The target is a DUF7693 domain-containing protein from Pseudomonas.

Target sequence: MKTLTTREVYQQLRDAAMGTRPLRRVGQTSQNGLQNVDIDGWLLTLEVIENSPNRCLHCLCPDGREGSFESWLRTDPVSLLSGWEDAQIERLLGEAAESDTELQGAGRL

Starting nanobody, numbered sequentially along the chain: QLQLVESGGGLVQAGGSMRLSCAASRNTGDYYMGWHRQAPGKQRELVAKILLSNTVYADSVKGRFTISRDNTKNTVYLQMNSLKVEDTAVYYCAALDPLGNPAYWGQGTQVTVSS

Computed backbone of the complex, before any changes:
Amino acid sequence: MKTLTTREVYQQLRDAAMGTRPLRRVGQTSQNGLQNVDIDGWLLTLEVIENSPNRCLHCLCPDGREGSFESWLRTDPVSLLSGWEDAQIERLLGEAAESDTELQGAGRL
Amino acid sequence: QLQLVESGGGLVQAGGSMRLSCAASRNTGDYYMGWHRQAPGKQRELVAKILLSNTVYADSVKGRFTISRDNTKNTVYLQMNSLKVEDTAVYYCAALDPLGNPAYWGQGTQVTVSS
Repeated sequence: MKTLTTREVYQQLRDAAMGTRPLRRVGQTSQNGLQNVDIDGWLLTLEVIENSPNRCLHCLCPDGREGSFESWLRTDPVSLLSGWEDAQIERLLGEAAESDTELQGAGRL
Repeated sequence: QLQLVESGGGLVQAGGSMRLSCAASRNTGDYYMGWHRQAPGKQRELVAKILLSNTVYADSVKGRFTISRDNTKNTVYLQMNSLKVEDTAVYYCAALDPLGNPAYWGQGTQVTVSS
């Protein structure tokens, strides 16, 4: 199958929320609130608002298959999160931001 | 900002191999890095992209080309094997934004495959 389904990508988010797969940030959040995350080799592009996931815009799995917001027709992986799962992802994004963020030049005096 | 410089292009016989390099002016480990090519009279097209160890290839190059990176040298490579005349193009290195759109381009390197 050439295109990732919404459910396949949701399962990575669910497993991260449950603590069975590690989640980390890859790089900095862009000016438009886009953040790449790595869930045990699955690369997701999340739209985030104050560490809360709003949409998943893209995913590249280790096998080279991809999915995008357009290919998911408005039913993106973040939209499938339960309230509890959403809260866990928000917590993990906040924790990952603190551990990964050594702001370059931000503390210069 | 980020500067990308390609090298390694040139003339090669069909069936041959060539390795392109793209040196970045600073660390690019958190960018999608890609190789694109533009053949005469055609639109520039994605050839391969990589983030961490995940890769994507255009169908026309699968099994023949390999993208890789060495983050300690801020360098991305494209190994091109079993080259065909239709692979003749200017090859560009790009750093891609999180949506997959090129944000930075190199100046390009010519690859010419002769029969």

All structures and outcomes here are computed predictions, and none has been tested by experiment.

The first mutant is K49->L, and the bottom line is much poorer predicted binding. In the starting design, which serves as our template, K49 of CDR2 forms a salt bridge with E66 on a target strand. Leucine is shorter and uncharged, so it probably leaves that carboxylate without a partner. The mutant cannot be placed reliably on the target, and the lysine stays.

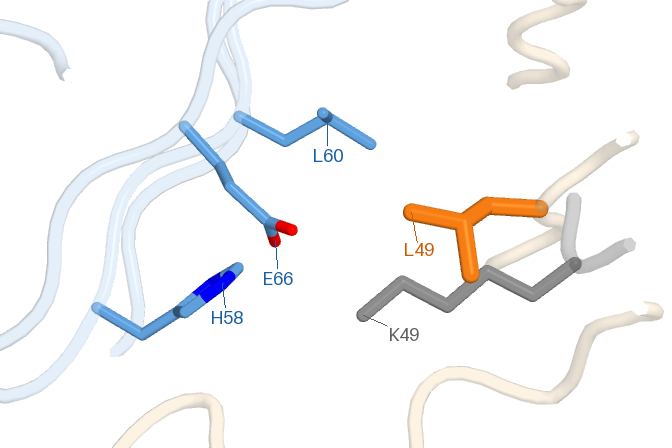
K49->L is shown with the old side chain in gray, the new one in orange, and target residues H58, L60 and E66 in blue. In every panel, a dashed line is a polar contact in that particular model; some don't hold up in repeat predictions, and the text doesn't count them.

With D30->V, the binder is predicted to be far looser than the template. D30, in CDR1, rests against V26 and G27 of a target loop. Valine might seem a natural neighbour for another valine, yet no dependable binding mode emerges. The original contacts don't explain why aspartate does so much better.

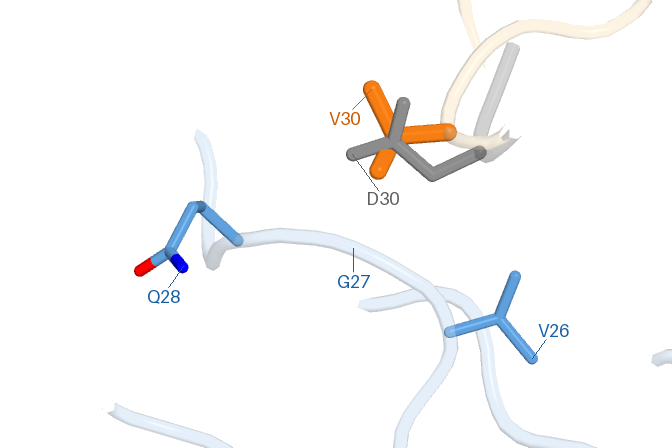
D30->V is overlaid on the template's pose, beside target V26, G27 and Q28.

For the P98->A mutant, the computed affinity declines. The proline, in CDR3, lies against L34 on a target strand, and with alanine the complex becomes uncertain. A methyl group may be a poor substitute for the ring there, although replacing proline also changes what the backbone can do.

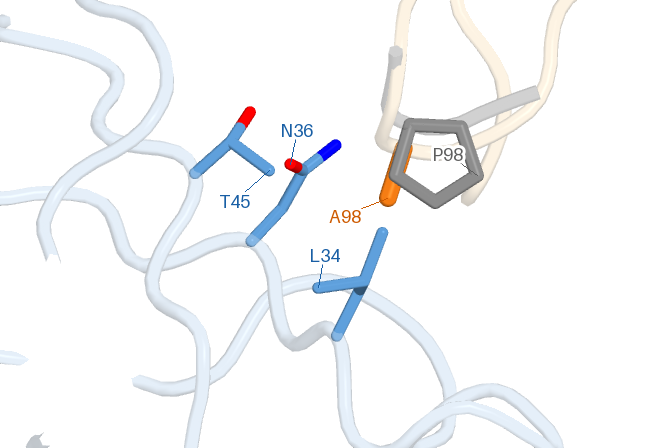
P98->A is shown with target L34, N36 and T45.

Try N54->K, and modelled binding drops sharply. N54 of CDR2 hydrogen-bonds to the target backbone at G41, L60 and C61 while nestling against L43 and L60. The lysine mutant has no well-defined pose. Its long, charged side chain presumably overshoots the backbone groups that a compact amide can reach.

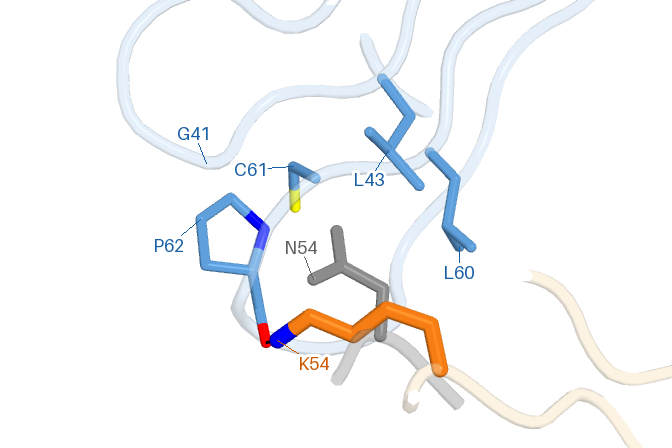
N54->K is shown among target G41, L43, L60, C61 and P62.

The upshot of L51->W is much weaker predicted binding. This CDR2 leucine sits on a hydrophobic patch formed by target V26 and L43. Tryptophan is hydrophobic too, so its bulk and rigid shape are the likelier problem, but the mutant's placement is too uncertain to identify a clash.

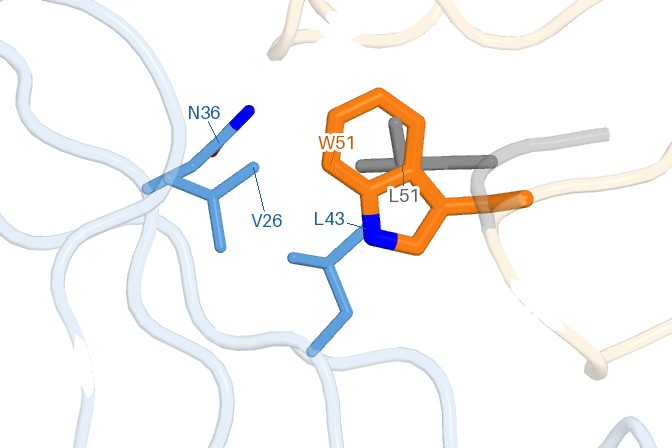
L51->W appears beside target V26, N36 and L43.

N54->A is expected to bind more loosely than the template, and it gives no trustworthy pose. Alanine should fit easily, but its side chain cannot hydrogen-bond to the target backbone. That suggests lysine's trouble went beyond length and charge, and that the amide itself matters.

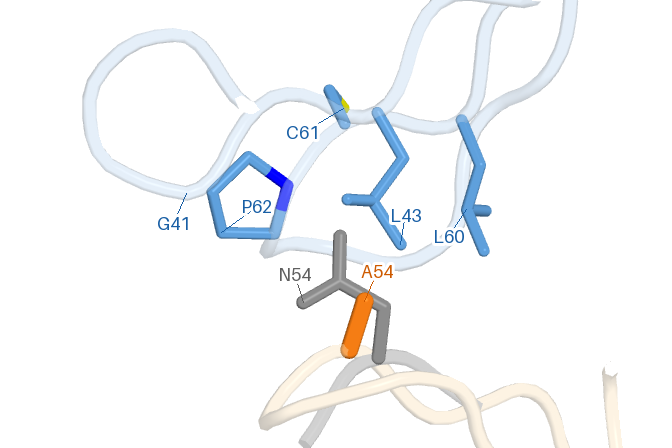
N54->A is drawn with target G41, L43 and L60 through P62.

For N54->G, predicted affinity falls steeply, and the binder's position is unresolved. Glycine gives up both the amide and the side-chain packing against target L43 and L60. It may also loosen the CDR2 turn, which could account for a larger penalty than alanine's.

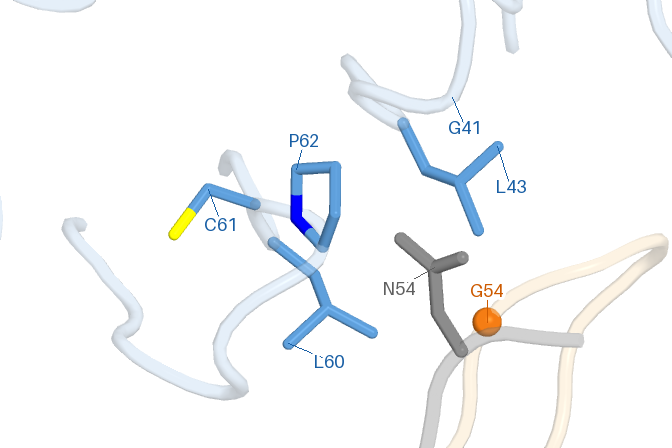
N54->G is seen against target G41, L43, L60, C61 and P62.

On trying Y32->Q, we see a large drop in computed binding. The CDR1 tyrosine leans on target L60, a strand residue also touched by the binder's N54 and V56. Glutamine yields no convincing complex, plausibly because a flexible polar chain covers a leucine less well than a broad aromatic ring does.

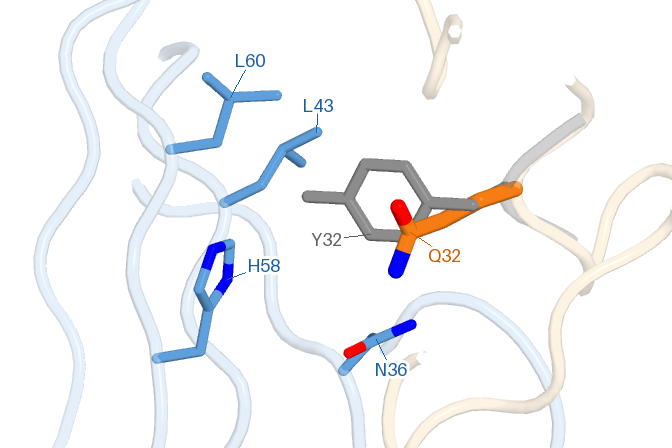
Y32->Q is superimposed on the template's pose, with target N36, L43, H58 and L60.

The verdict on L52->Y is far poorer predicted binding. L52, in CDR2, fits against D38 and L43 on the target's strands. With tyrosine there is no reliable arrangement to inspect. Either the ring is too large for the site, or its hydroxyl is poorly accommodated.

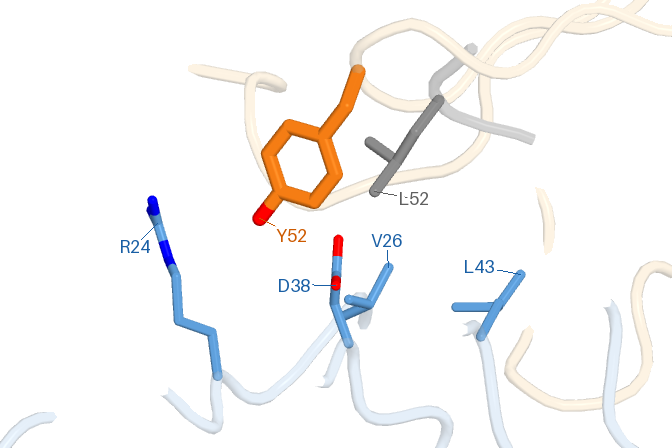
L52->Y is shown near target R24, V26, D38 and L43.

N54->M comes out looser than the template in the prediction, with no settled binding mode. Methionine could in principle pack against target L43 and L60, but it cannot donate a hydrogen bond as asparagine does. Hydrophobic character alone seems insufficient here.

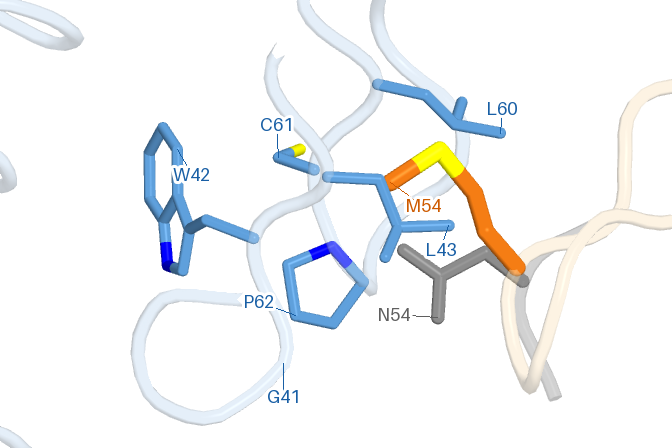
N54->M is laid onto the template's pose, among target G41, W42, L43 and L60 through P62.

For the N54->V mutant, expected affinity decreases. Valine is closer to asparagine in size, but it branches next to the main chain and offers nothing polar to the target backbone. The new contacts cannot be read with confidence, though the missing amide is again a reasonable explanation. The template is still the starting design.

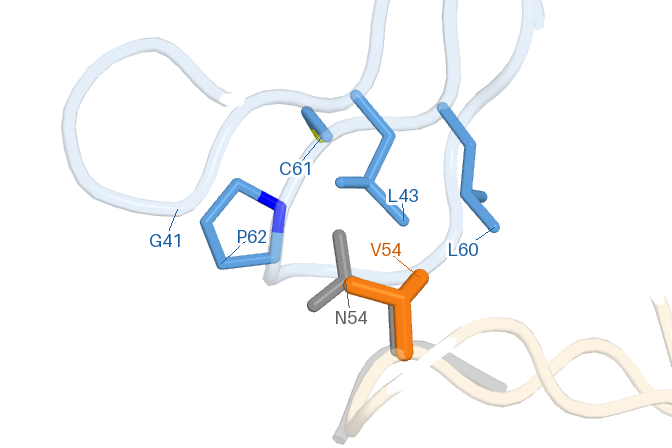
N54->V is overlaid on the template's pose, with target G41, L43, L60, C61 and P62.

Try P98->G, and modelled binding rises greatly. Where proline pressed against target L34, glycine makes a hydrogen bond from its own backbone to target T45. Alanine also removed the ring and fared worse than proline, so the benefit probably depends on glycine's wider range of backbone angles, or on the close approach allowed by having no side chain. This mutant becomes the template.

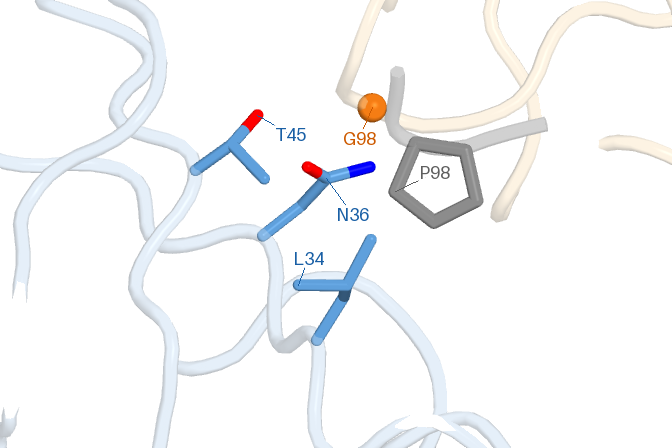
P98->G is drawn beside target L34, N36 and T45.

The bottom line on G100->Q is much stronger predicted binding than that of the new template. G100 in CDR3 had no consistent contact, whereas glutamine reaches target H58 and lies against it. Meanwhile, the hydrogen bond from binder G98 to target T45 disappears, as do the contacts of binder L52 with target V26 and binder L99 with target L57. CDR3 seems to resettle around the histidine contact, and the T45 bond appears dispensable. The template now carries both G98 and Q100.

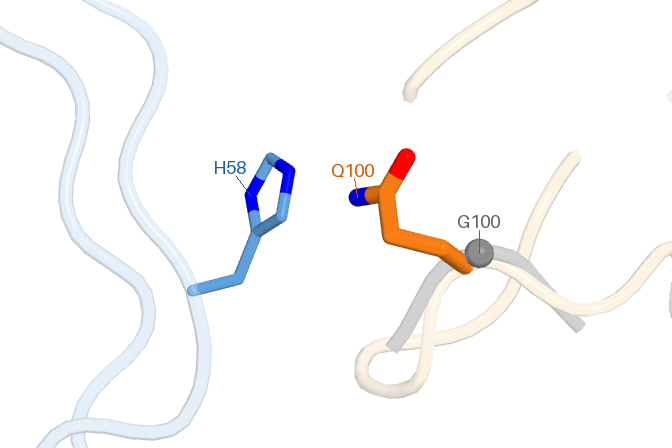
G100->Q is shown with target H58.

With L52->F, the binder is expected to be far looser than the template. Leucine's fit against target D38 and L43 gives way to an ill-defined complex. Phenylalanine lacks tyrosine's hydroxyl and still suffers badly, which points to the aromatic ring as the shared difficulty.

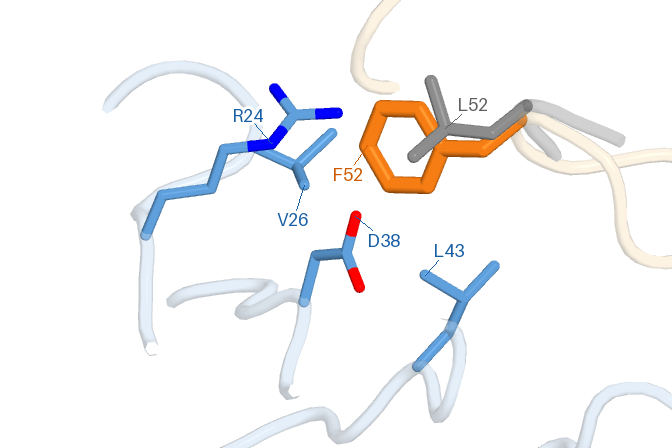
L52->F is superimposed on the template's pose, near target R24, V26, D38 and L43.

For Q100->N, computed affinity declines steeply. Asparagine, shorter by a methylene, hydrogen-bonds to target H58 instead of packing against it. Binder L99 regains its contact with target L57, while binder D30 loses touch with target V26. Glutamine's length may let it cover the histidine without shifting the rest of the binder, and the new hydrogen bond apparently does not compensate. Q100 is retained.

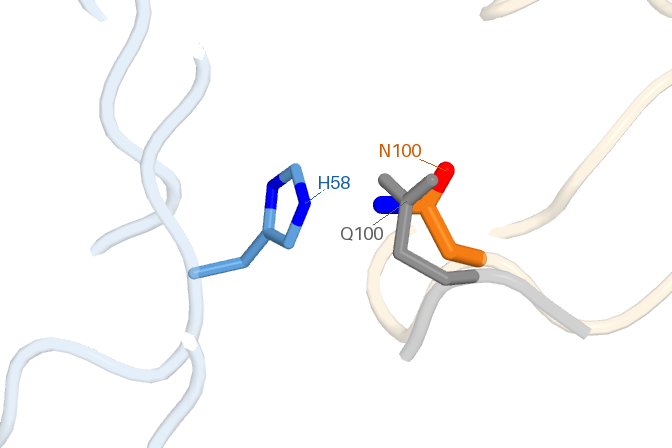
Q100->N appears next to target H58.

When Y32->N is tried, predicted binding falls a long way. The tyrosine still rests on target L60 in this template, and the mutant cannot be positioned with any certainty. As with glutamine, an amide seems unable to replace the ring's nonpolar surface.

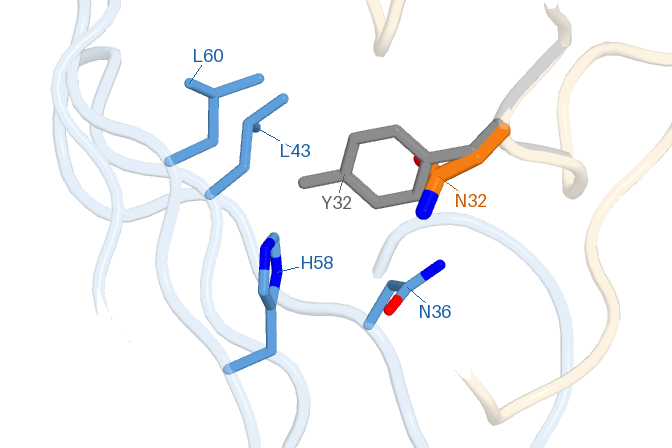
Y32->N is laid onto the template's pose, beside target N36, L43, H58 and L60.

The upshot of N54->L is poorer predicted binding. Leucine makes packing contacts with target L43, L60, C61 and P62, but the hydrogen bonds to the target backbone are gone. Elsewhere, binder D30 leaves target V26 and gains a backbone hydrogen bond with target N36, and binder L99 trades target L34 for L57. Leucine can evidently occupy the site, which supports the idea that asparagine's advantage lies in its polar bonds. The template is unchanged.

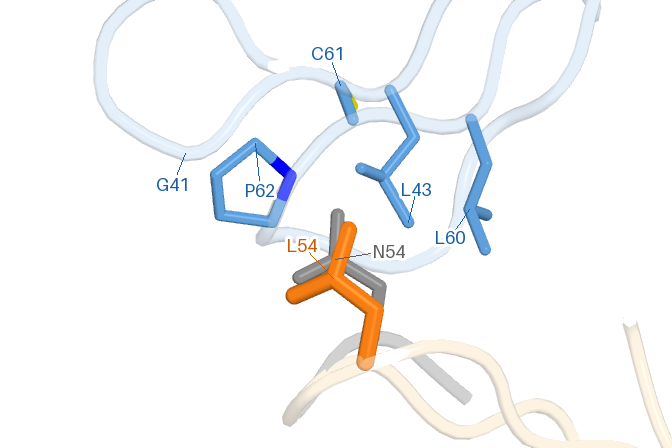
N54->L is shown among target G41, L43, L60, C61 and P62.

The best design overall is P98->G + G100->Q, predicted to bind far better than the start and with a confidently modelled interface: QLQLVESGGGLVQAGGSMRLSCAASRNTGDYYMGWHRQAPGKQRELVAKILLSNTVYADSVKGRFTISRDNTKNTVYLQMNSLKVEDTAVYYCAALDGLQNPAYWGQGTQVTVSS

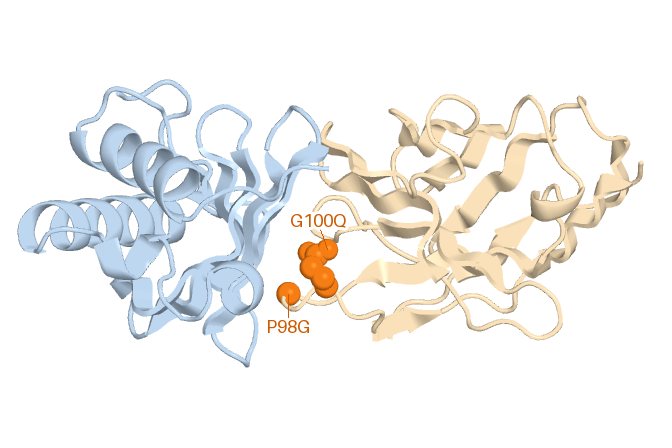
The final complex has the target in pale blue and the binder in pale orange, with P98->G + G100->Q marked as orange spheres.

Against this target, the predictions favor a binder that covers the strand leucines L34, L43 and L60 and meets the nearby polar groups precisely. CDR2 carries much of that interface. It needs a positive charge at binder position 49 for target E66, leucine-sized aliphatic side chains at 51 and 52 against target L43, and asparagine at 54 to bond with the target backbone at G41, L60 and C61. Binder V56 touches target L60 and E66, though no mutant tests it. In CDR1, the preference is for aspartate at 30 beside target V26 and G27, and an aromatic ring at 32 over target L60.

In CDR3, the predictions favor glycine at 98 and the reach of glutamine at 100 toward target H58, while the untested L99 between them rests on target L34. They argue against losing the charge at 49, putting aromatic bulk at 51 or 52, placing valine at 30 or alanine at 98, swapping the ring at 32 for an amide, or shortening the side chain at 100. At 54, none of the small, hydrophobic or charged replacements tried matches asparagine.